# Fitting an antibody to a winged helix-turn-helix domain

The antibody Fv studied here covers parts of two helices, along with the neighbouring loops, on a winged helix-turn-helix domain-containing protein from Eubacteriales. This surface mixes charged side chains with prolines and exposed backbone. All structures and changes in binding described here are predictions, not measurements.

Target sequence: MWGIELHTNSEISLARQIFLSLRKRILTGEILPGEPLPSTRELAKGLGTSRNTVCDAYDMLLTEGFIISRQGAPSRVAEGLHMIPGSTGSTQNTEKPSP

Starting antibody: VH: QVQLVQSGAEVKKPGASVKVSCKASGYTFTNYEISWVRQAPGQGLEWMGVIYSLGSTDYAQKLQGRVTMTTDTSTSTAYMELRSLRSDDTAVYYCARWDNYGTDVWGQGTTVTVSS VL: DIQMTQSPSSLSASVGDRVTITCRASEDIVRFLSWYQQKPGKAPKLLIYAGKKLLTGVPSRFSGSGSGTDFTLTISSLQPEDFATYYCQQDDDKATFGQGTKLEIK

The two are predicted to dock like this:
Amino acid sequence: MWGIELHTNSEISLARQIFLSLRKRILTGEILPGEPLPSTRELAKGLGTSRNTVCDAYDMLLTEGFIISRQGAPSRVAEGLHMIPGSTGSTQNTEKPSP
Amino acid sequence: QVQLVQSGAEVKKPGASVKVSCKASGYTFTNYEISWVRQAPGQGLEWMGVIYSLGSTDYAQKLQGRVTMTTDTSTSTAYMELRSLRSDDTAVYYCARWDNYGTDVWGQGTTVTVSS
Amino acid sequence: DIQMTQSPSSLSASVGDRVTITCRASEDIVRFLSWYQQKPGKAPKLLIYAGKKLLTGVPSRFSGSGSGTDFTLTISSLQPEDFATYYCQQDDDKATFGQGTKLEIK
């Protein structure tokens, strides 16, 4: 799902692996600003991991300003992120993700 | 306004199939999951399954093999088909919008009666 | 599938009473537990999600607590409009409702 591969024998926790993979896709423009992420249930099913592991990864993305969340709406990629070269996105601005 | 409108009541014989539709409006259909819940007369709520926003499904174990959930994104409509109907499938069937925070929008319900 | 057991099955209480309803999961569901209220002839209404988070517009007399396998819904001061059946639902893996608790006002 979204090309995320998880390695259970890695020094990096499953939650952090999900976080790093999604962060990279956001920064390269593979997931565009304003684009919704899957629900935590859907991603957990697709990755074969616990719902809590996905929730932890989404919390890391939220805390570092890569996504936004609101009650009654899916989590979405934050607006105004600085994109890495090679992105397919057309949006460019000088704002950085908020801590 | 966010709304789920279901198809009308159905009367079926044992062994038949039923397909209930659930038309969504007032939100971006492909951003949310649709779950299906039924309630037999005088009984509690029974979760039937979900169709996820990307199109995969999960079904309650007792219904596995008899239920199919689909969507048509061009019409913002979800469908639930239950096959090989039995008298104990008589219930009100609800579709509901499901997200990370639970089920916040419910359809009006569709009564399906299975009688010989 | 994860099984959910509610207690009690039914309950009678007076206006102003503190009411507690419990829900037990057959396995650890962390915090993925919701509470619903259903009045006769109506679709259920979500009250609480993630074990303790109150949905916008739900009165503050409703609260949720617990984690893991044991969860509690509390109504701190029962009102006449709280007559209903209450359901817990886990949504950690698929979803499963408890059997319901019918709350009757004396």
């Amino acid at each position: 799902m979204w090309g995320i591969e998880l390695h259970t024998n890695s020094e990096i926790s499953l939650a952090r692996q999900i976080f790093l993979s999604l962060r990279k896709r956001i920064l390269t423009g593979e997931i565009l600003p304003g684009e919704p992420l899957p629900s935590t249930r859907e991603l957990a099913k697709g990755l074969g991991t616990s719902r809590n592991t996905v929730c932890d990864a989404y919390d890391m993305l939220l805390t570092e300003g890569f996504i936004i969340s609101r009650q009654g709406a899916p989590s979405r990629v934050a607006e105004g992120l600085h994109m890495i070269p090679g992105s397919t996105g057309s949006t460019q601005n000088t704002e950085k993700p908020s801590p | 306004q966010v709304q789920l409108v279901q198809s009308g009541a159905e009367v079926k014989k044992p062994g038949a199939s039923v397909k209930v539709s659930c038309k969504a409006s007032g939100y971006t259909f492909t951003n949310y999951e649709i779950s299906w819940v039924r309630q037999a007369p005088g009984q509690g709520l029974e979760w039937m399954g979900v169709i996820y926003s990307l199109g995969s499904t999960d079904y309650a174990q007792k219904l596995q093999g008899r239920v199919t959930m689909t969507t048509d994104t061009s019409t913002s409509t979800a469908y639930m088909e239950l096959r090989s109907l039995r008298s104990d499938d008589t219930a009100v069937y609800y579709c509901a919008r499901w997200d990370n925070y639970g089920t916040d929008v419910w359809g009006q319900g569709t009564t399906v009666t299975v009688s010989s | 599938d994860i099984q959910m057991t509610q207690s009690p099955s039914s309950l009678s209480a007076s206006v102003g009473d503190r009411v507690t309803i419990t829900c037990r999961a057959s396995e650890d569901i962390v915090r993925f537990l919701s509470w619903y209220q259903q009045k006769p002839g109506k679709a259920p209404k979500l009250l609480i999600y993630a074990g303790k988070k109150l949905l916008t517009g739900v009165p503050s007399r409703f609260s949720g607590s617990g984690s893991g396998t044991d969860f509690t819904l509390t109504i701190s001061s029962l009102q006449p409009e709280d007559f209903a059946t209450y359901y817990c639902q886990q949504d950690d893996d698929k979803a499963t409702f408890g059997q319901g608790t019918k709350l009757e006002i004396k």

Numbering is sequential along each chain. Antibody residues are marked VH or VL, and unmarked residues belong to the target. Each step is compared with the baseline, the best design so far.

## CDR-H3 and the light-chain loops

The first step, VH Gly55→Ser/VH Asp99→Asn/VL Arg31→Leu/VL Leu55→Ser, is expected to hurt binding badly. In the baseline, VL Arg31 hydrogen-bonds to Asn52, which a leucine side chain cannot do, and VL Leu55 rests against Gln71. The variant cannot be placed reliably on the target, however, so the cause stays open. The starting design remains the baseline.

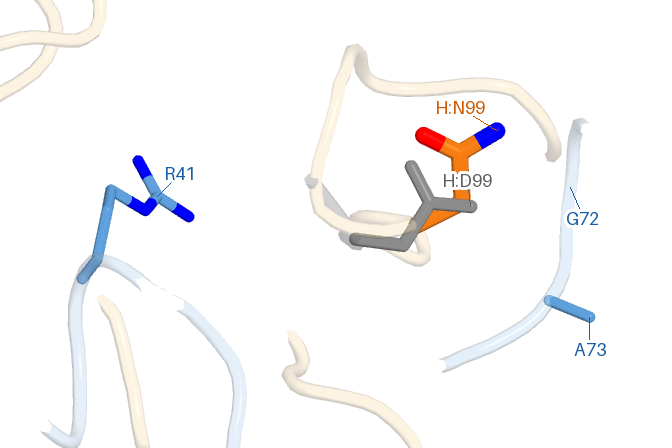
VH Asp99→Asn near Arg41, Gly72 and Ala73, with the old side chain gray, the new one orange and target residues blue. These views use one predicted model apiece and draw its polar contacts as dashes; some don't hold up in repeat predictions, and the text doesn't count them.

VH Asp104→Ala is expected to make little difference. The aspartate only grazes Gly72 and the alanine makes no lasting contact, so this position seems to contribute little. The substitution is not kept.

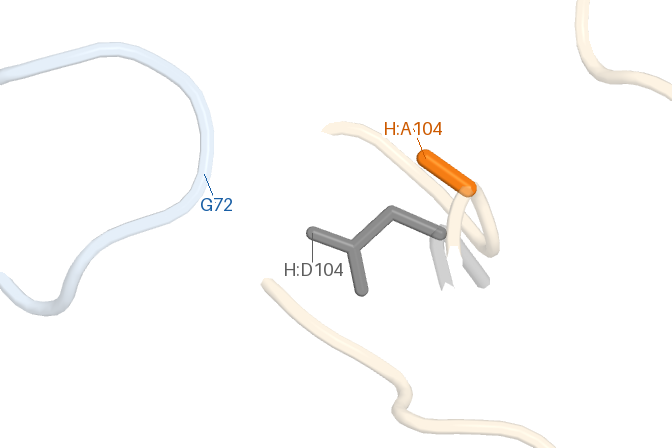
VH Asp104→Ala beside Gly72.

VH Tyr101→Ser is expected to help. The tyrosine lies against Arg70 and Gln71, whereas the serine hydrogen-bonds to the backbone of Gly72. VH Asp99 also gains contact with Gly72 and VL Tyr49 with Gln71, although VH Tyr32 loses its packing against Gly72. A small polar side chain may let this target loop settle closer. The variant becomes the baseline.

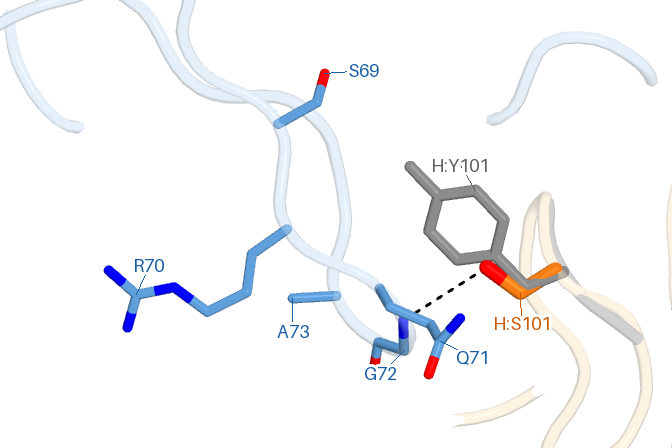
VH Tyr101→Ser beside the stretch from Ser69 to Ala73.

With VL Val30→Asn, predicted binding hardly moves. Both side chains sit against Asn52, and the amide adds no hydrogen bond. Valine stays.

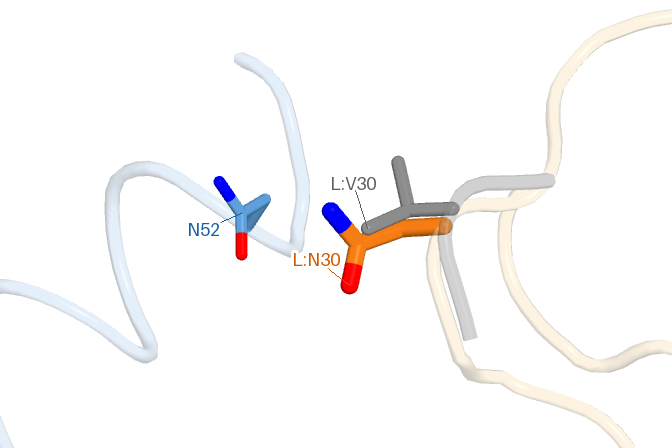
VL Val30→Asn next to Asn52.

VH Asp99→Ser is expected to help and is carried forward. The backbone hydrogen bond to Arg41 survives, while the contact with Gly72 goes, as does a backbone bond from VH Asn100 to Arg51. These losses do not explain the gain. The aspartate has no salt bridge to the target, so shedding a poorly compensated charge may be useful.

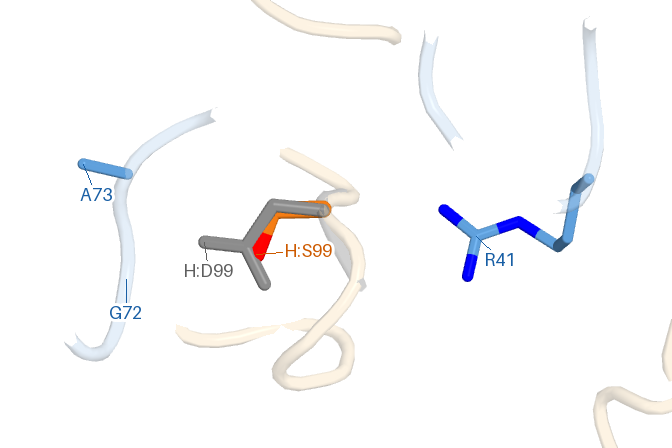
VH Asp99→Ser near Arg41, Gly72 and Ala73.

## Around Arg51, the Gln71 loop and Glu42

Lengthening an acid with VL Asp92→Glu is expected to hurt. The aspartate just brushes Arg51, and the glutamate reaches Ser50 and Arg51 without forming a salt bridge. Elsewhere, VH Leu54 loses Met1 and VH Asn31 gains Pro74. The contacts offer no clear cause, and aspartate is retained.

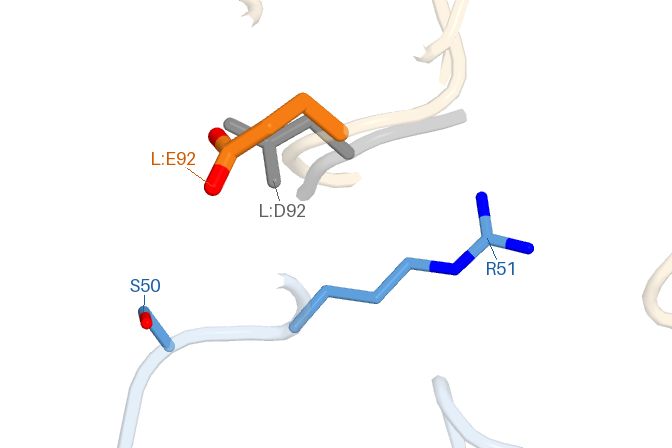
VL Asp92→Glu near Ser50 and Arg51.

VH Tyr32→His is expected to be roughly neutral. Histidine preserves the hydrogen bond to the Gly72 backbone but gives up the tyrosine's packing along Gly72, Ala73 and Pro74. New contacts nearby, including a bond from VH Arg97 to the Gly72 backbone, may compensate. The baseline is unchanged.

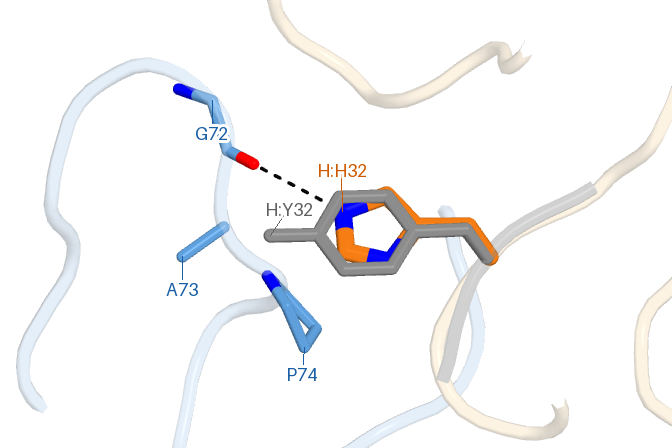
VH Tyr32→His against Gly72, Ala73 and Pro74.

The framework substitution VL Tyr49→Leu is expected to hurt severely. Tyrosine both leans on Gln71 and hydrogen-bonds to it. Leucine, shorter and without a hydroxyl, holds no stable contact, and the backbone bond from VL Leu54 to Gln71 disappears too. The tyrosine, which stays, appears to anchor this side of the interface.

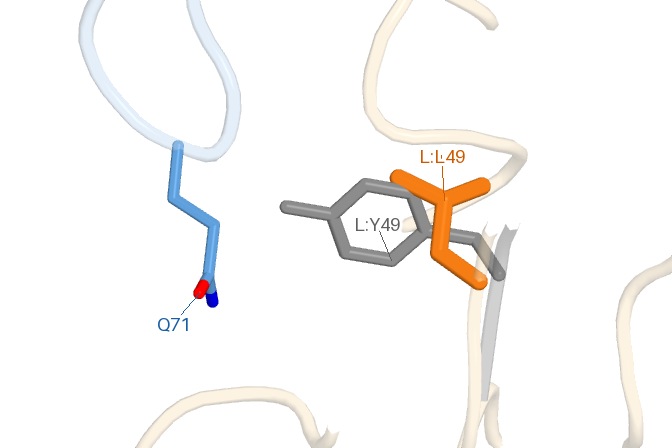
VL Tyr49→Leu beside Gln71.

In CDR-H2, VH Ser53→Thr is expected to help. Threonine keeps the hydroxyl's bond to Glu42 and adds one through its backbone, though VH Leu54 stops packing against that glutamate. The branched side chain may steady the loop in a shape suited to these bonds. This is the new baseline.

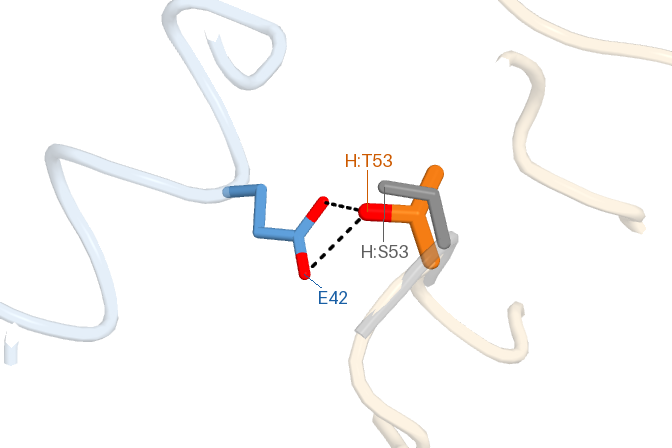
VH Ser53→Thr facing Glu42.

## The Ser39–Arg41 stretch and its neighbours

Together, VH Tyr32→Thr/VH Glu33→Asp/VH Trp98→Phe/VL Val30→Arg are expected to hurt a great deal. VH Thr32 lacks the tyrosine's bond to Gly72 and only skims the loop. VH Asp33 still bonds to Ser39 but has no salt bridge to Arg41. VH Phe98 and VL Arg30 keep their predecessors' contacts with Arg41 and Asn52, respectively. No single substitution can be blamed, and the set is dropped.

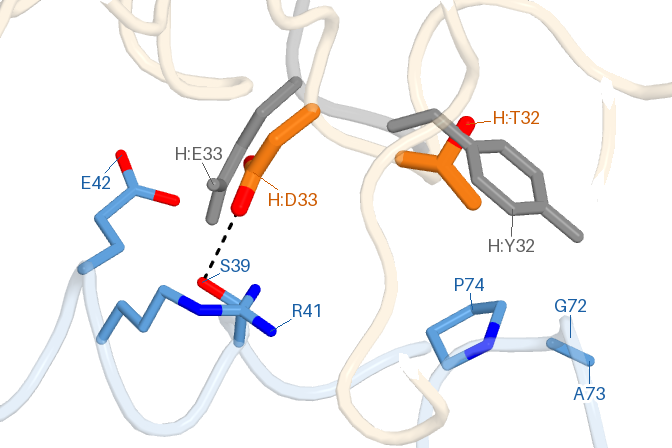
VH Glu33→Asp/VH Tyr32→Thr near Ser39, Arg41, Glu42 and the Gly72–Pro74 stretch.

On its own, VH Glu33→Asp is expected to change little. Here the shorter acid keeps both the Ser39 hydrogen bond and the Arg41 salt bridge, while remaining close to the like charge of Glu42. Shortening it is therefore not enough to explain the previous step. Glutamate stays in the baseline.

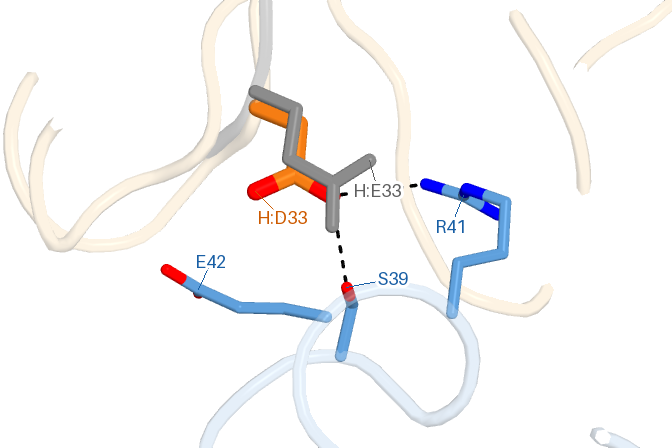
VH Glu33→Asp among Ser39, Arg41 and Glu42.

A large penalty is expected from VH Asn100→Trp. Asparagine fits against Ser39 and Thr40 and hydrogen-bonds to both the backbone and side chain of Thr40. Tryptophan spreads over Pro38, Ser39, Tyr58 and Ala73 through Ser75 but loses those bonds, and CDR-H1 sheds contacts with Pro36 and Gly72. Broader coverage seems a poor exchange for a precise polar fit, so asparagine remains.

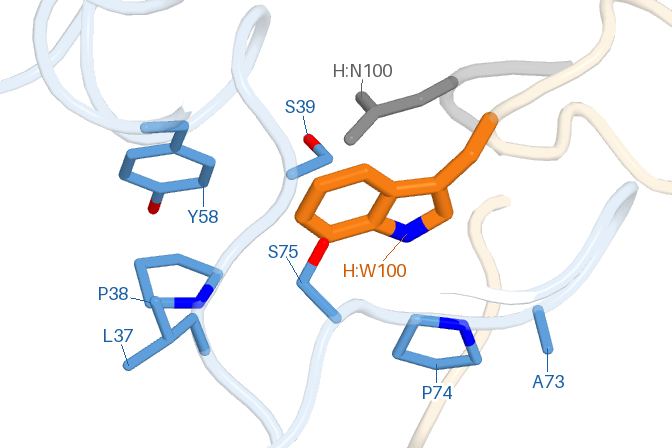
VH Asn100→Trp amid Pro38, Ser39, Tyr58, Ala73, Pro74 and Ser75.

VL Asp92→Val is expected to hurt greatly and is discarded. The aspartate lies at the fringe of Arg41 and Arg51, while valine only grazes Arg41. The salt bridge from VH Asp58 to Lys45 and the backbone bond from VL Lys94 to Arg41 both vanish. Since glutamate also fares poorly, aspartate may supply both a favorable charge and a length that suits CDR-L3.

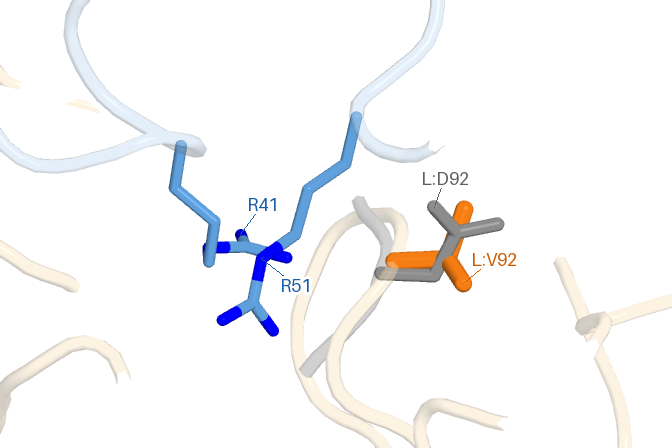
VL Asp92→Val near Arg41 and Arg51.

## CDR-H1, CDR-H2 and the surrounding loops

The combination VH Asn31→Trp/VH Glu33→Asp/VL Val30→Asn/VL Leu55→Gln is expected to help and becomes the baseline. Where VH Asn31 touches Pro36, tryptophan also reaches Pro74 and Arg76, surfaces well suited to a broad aromatic ring. VH Asp33 and VL Asn30 preserve the existing contacts, and VL Gln55 sits more loosely by Gln71 than leucine does. The tryptophan is a plausible source of the gain, but it is not tested alone.

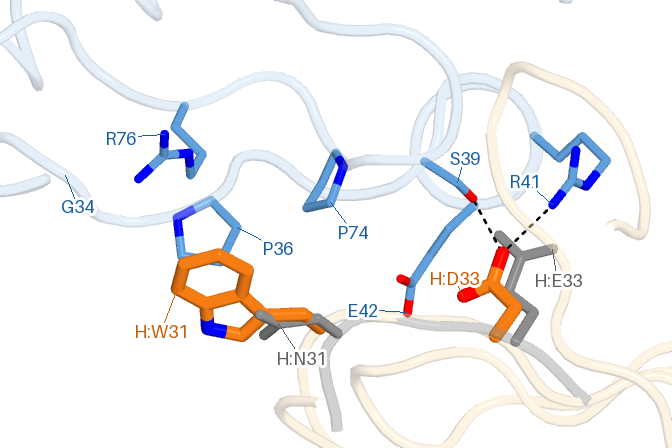
VH Glu33→Asp/VH Asn31→Trp near Pro36, Ser39, Arg41, Glu42, Pro74 and Arg76.

VH Leu54→Phe is expected to leave binding much as it is. The ring trades Met1 for Trp2 and Pro38 while keeping the packing and backbone bond to Glu42. VH Thr53 loses its backbone bond, and the hydrogen bonds around Gln71 rearrange. Gains and losses may cancel, and leucine is kept.

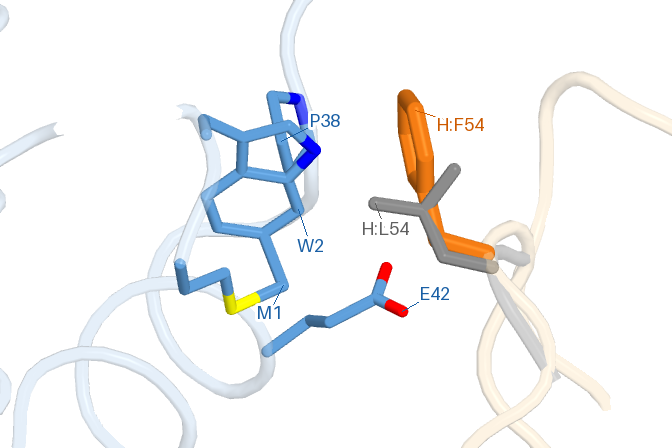
VH Leu54→Phe near Met1, Trp2, Pro38 and Glu42.

VH Leu54→Glu/VH Asp58→Glu/VH Asn100→Gln/VH Ser101→Gly is expected to hurt markedly. VH Glu54 loses Met1 and puts an acid beside Glu42, while VH Glu58 touches Lys45 without the former salt bridge. VH Gln100 still bonds to the Thr40 side chain but no longer to its backbone or to Arg51. VH Gly101 forfeits the Gly72 bond. Any of these could contribute, and none is adopted.

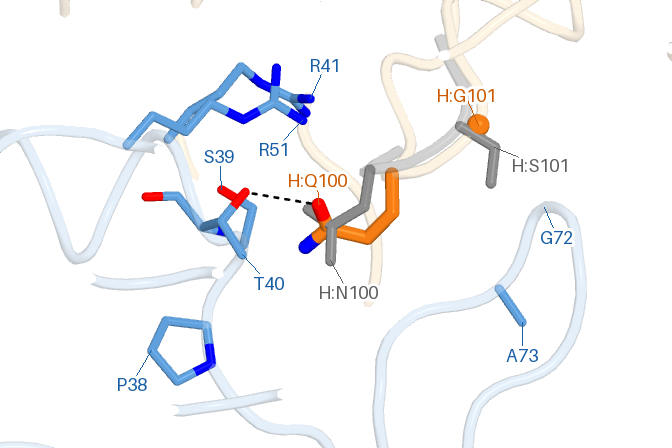
VH Asn100→Gln/VH Ser101→Gly near Ser39, Thr40, Arg41, Arg51 and Gly72.

For VH Tyr32→Arg/VH Asp33→Ser/VH Gly55→Ile/VL Arg31→Phe, the expectation is a heavy loss. The set replaces side chains that bond to Gly72, Ser39, Arg41 and Asn52, and adds bulk near Glu42. No trustworthy binding arrangement emerges, so the new contacts are unknown and the baseline stands.

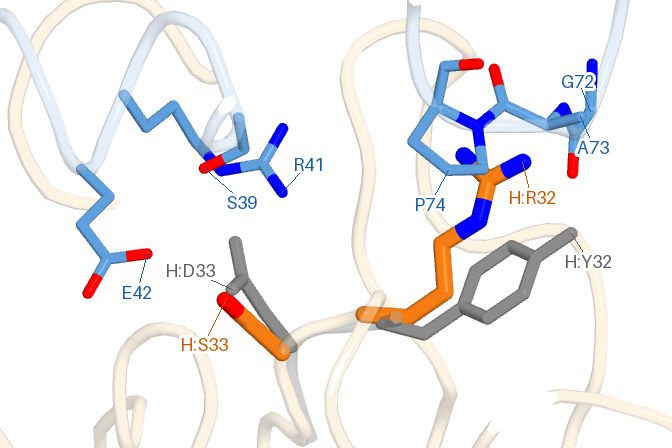
VH Tyr32→Arg/VH Asp33→Ser laid onto the baseline's pose, near Ser39, Arg41, Glu42 and the Gly72–Pro74 stretch.

## The whole interface

The best design carries VH Asn31→Trp/VH Glu33→Asp/VH Ser53→Thr/VH Asp99→Ser/VH Tyr101→Ser/VL Val30→Asn/VL Leu55→Gln. It is predicted to bind far better than the starting antibody, with a confidently modelled interface.

Final antibody: VH: QVQLVQSGAEVKKPGASVKVSCKASGYTFTWYDISWVRQAPGQGLEWMGVIYTLGSTDYAQKLQGRVTMTTDTSTSTAYMELRSLRSDDTAVYYCARWSNSGTDVWGQGTTVTVSS VL: DIQMTQSPSSLSASVGDRVTITCRASEDINRFLSWYQQKPGKAPKLLIYAGKKLQTGVPSRFSGSGSGTDFTLTISSLQPEDFATYYCQQDDDKATFGQGTKLEIK

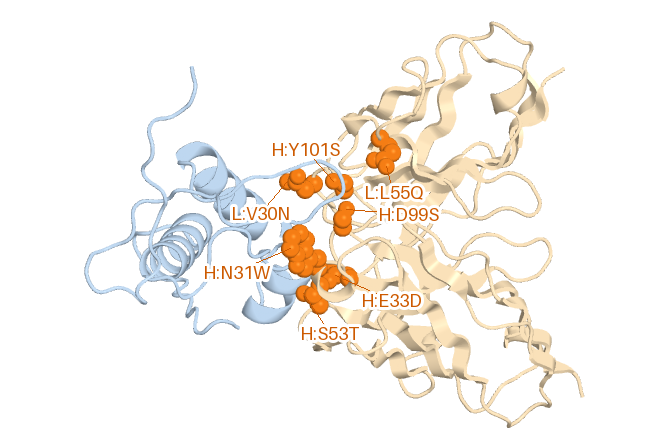
The final complex, with the target pale blue, the antibody pale orange and side chains that differ from the start as orange spheres.

The predictions favor compact polar side chains at the centre: asparagine at VH 100 for Thr40, serine at VH 99 and VH 101 by the Gly72 loop, and threonine at VH 53 for Glu42. They also favor tyrosine at VL 49 to hold Gln71, and aspartate at VL 92 near the target's arginines.

The best model pairs acids at VH 33, VH 58 and VL 91 with Arg41, Lys45 and Arg51, respectively, and either acid serves at VH 33. Aromatics lie against Arg41 (VH Tyr52 and VH Trp98), Arg51 (VL Phe32) and the Pro74 region (VH Tyr32 and VH Trp31), though their individual benefits are not established.

The predictions argue against a bulky ring at VH 100 or VH 101, leucine at VL 49, and a longer or nonpolar side chain at VL 92. They also discourage replacing several hydrogen-bonding or salt-bridging side chains at once with ones that cannot keep those bonds.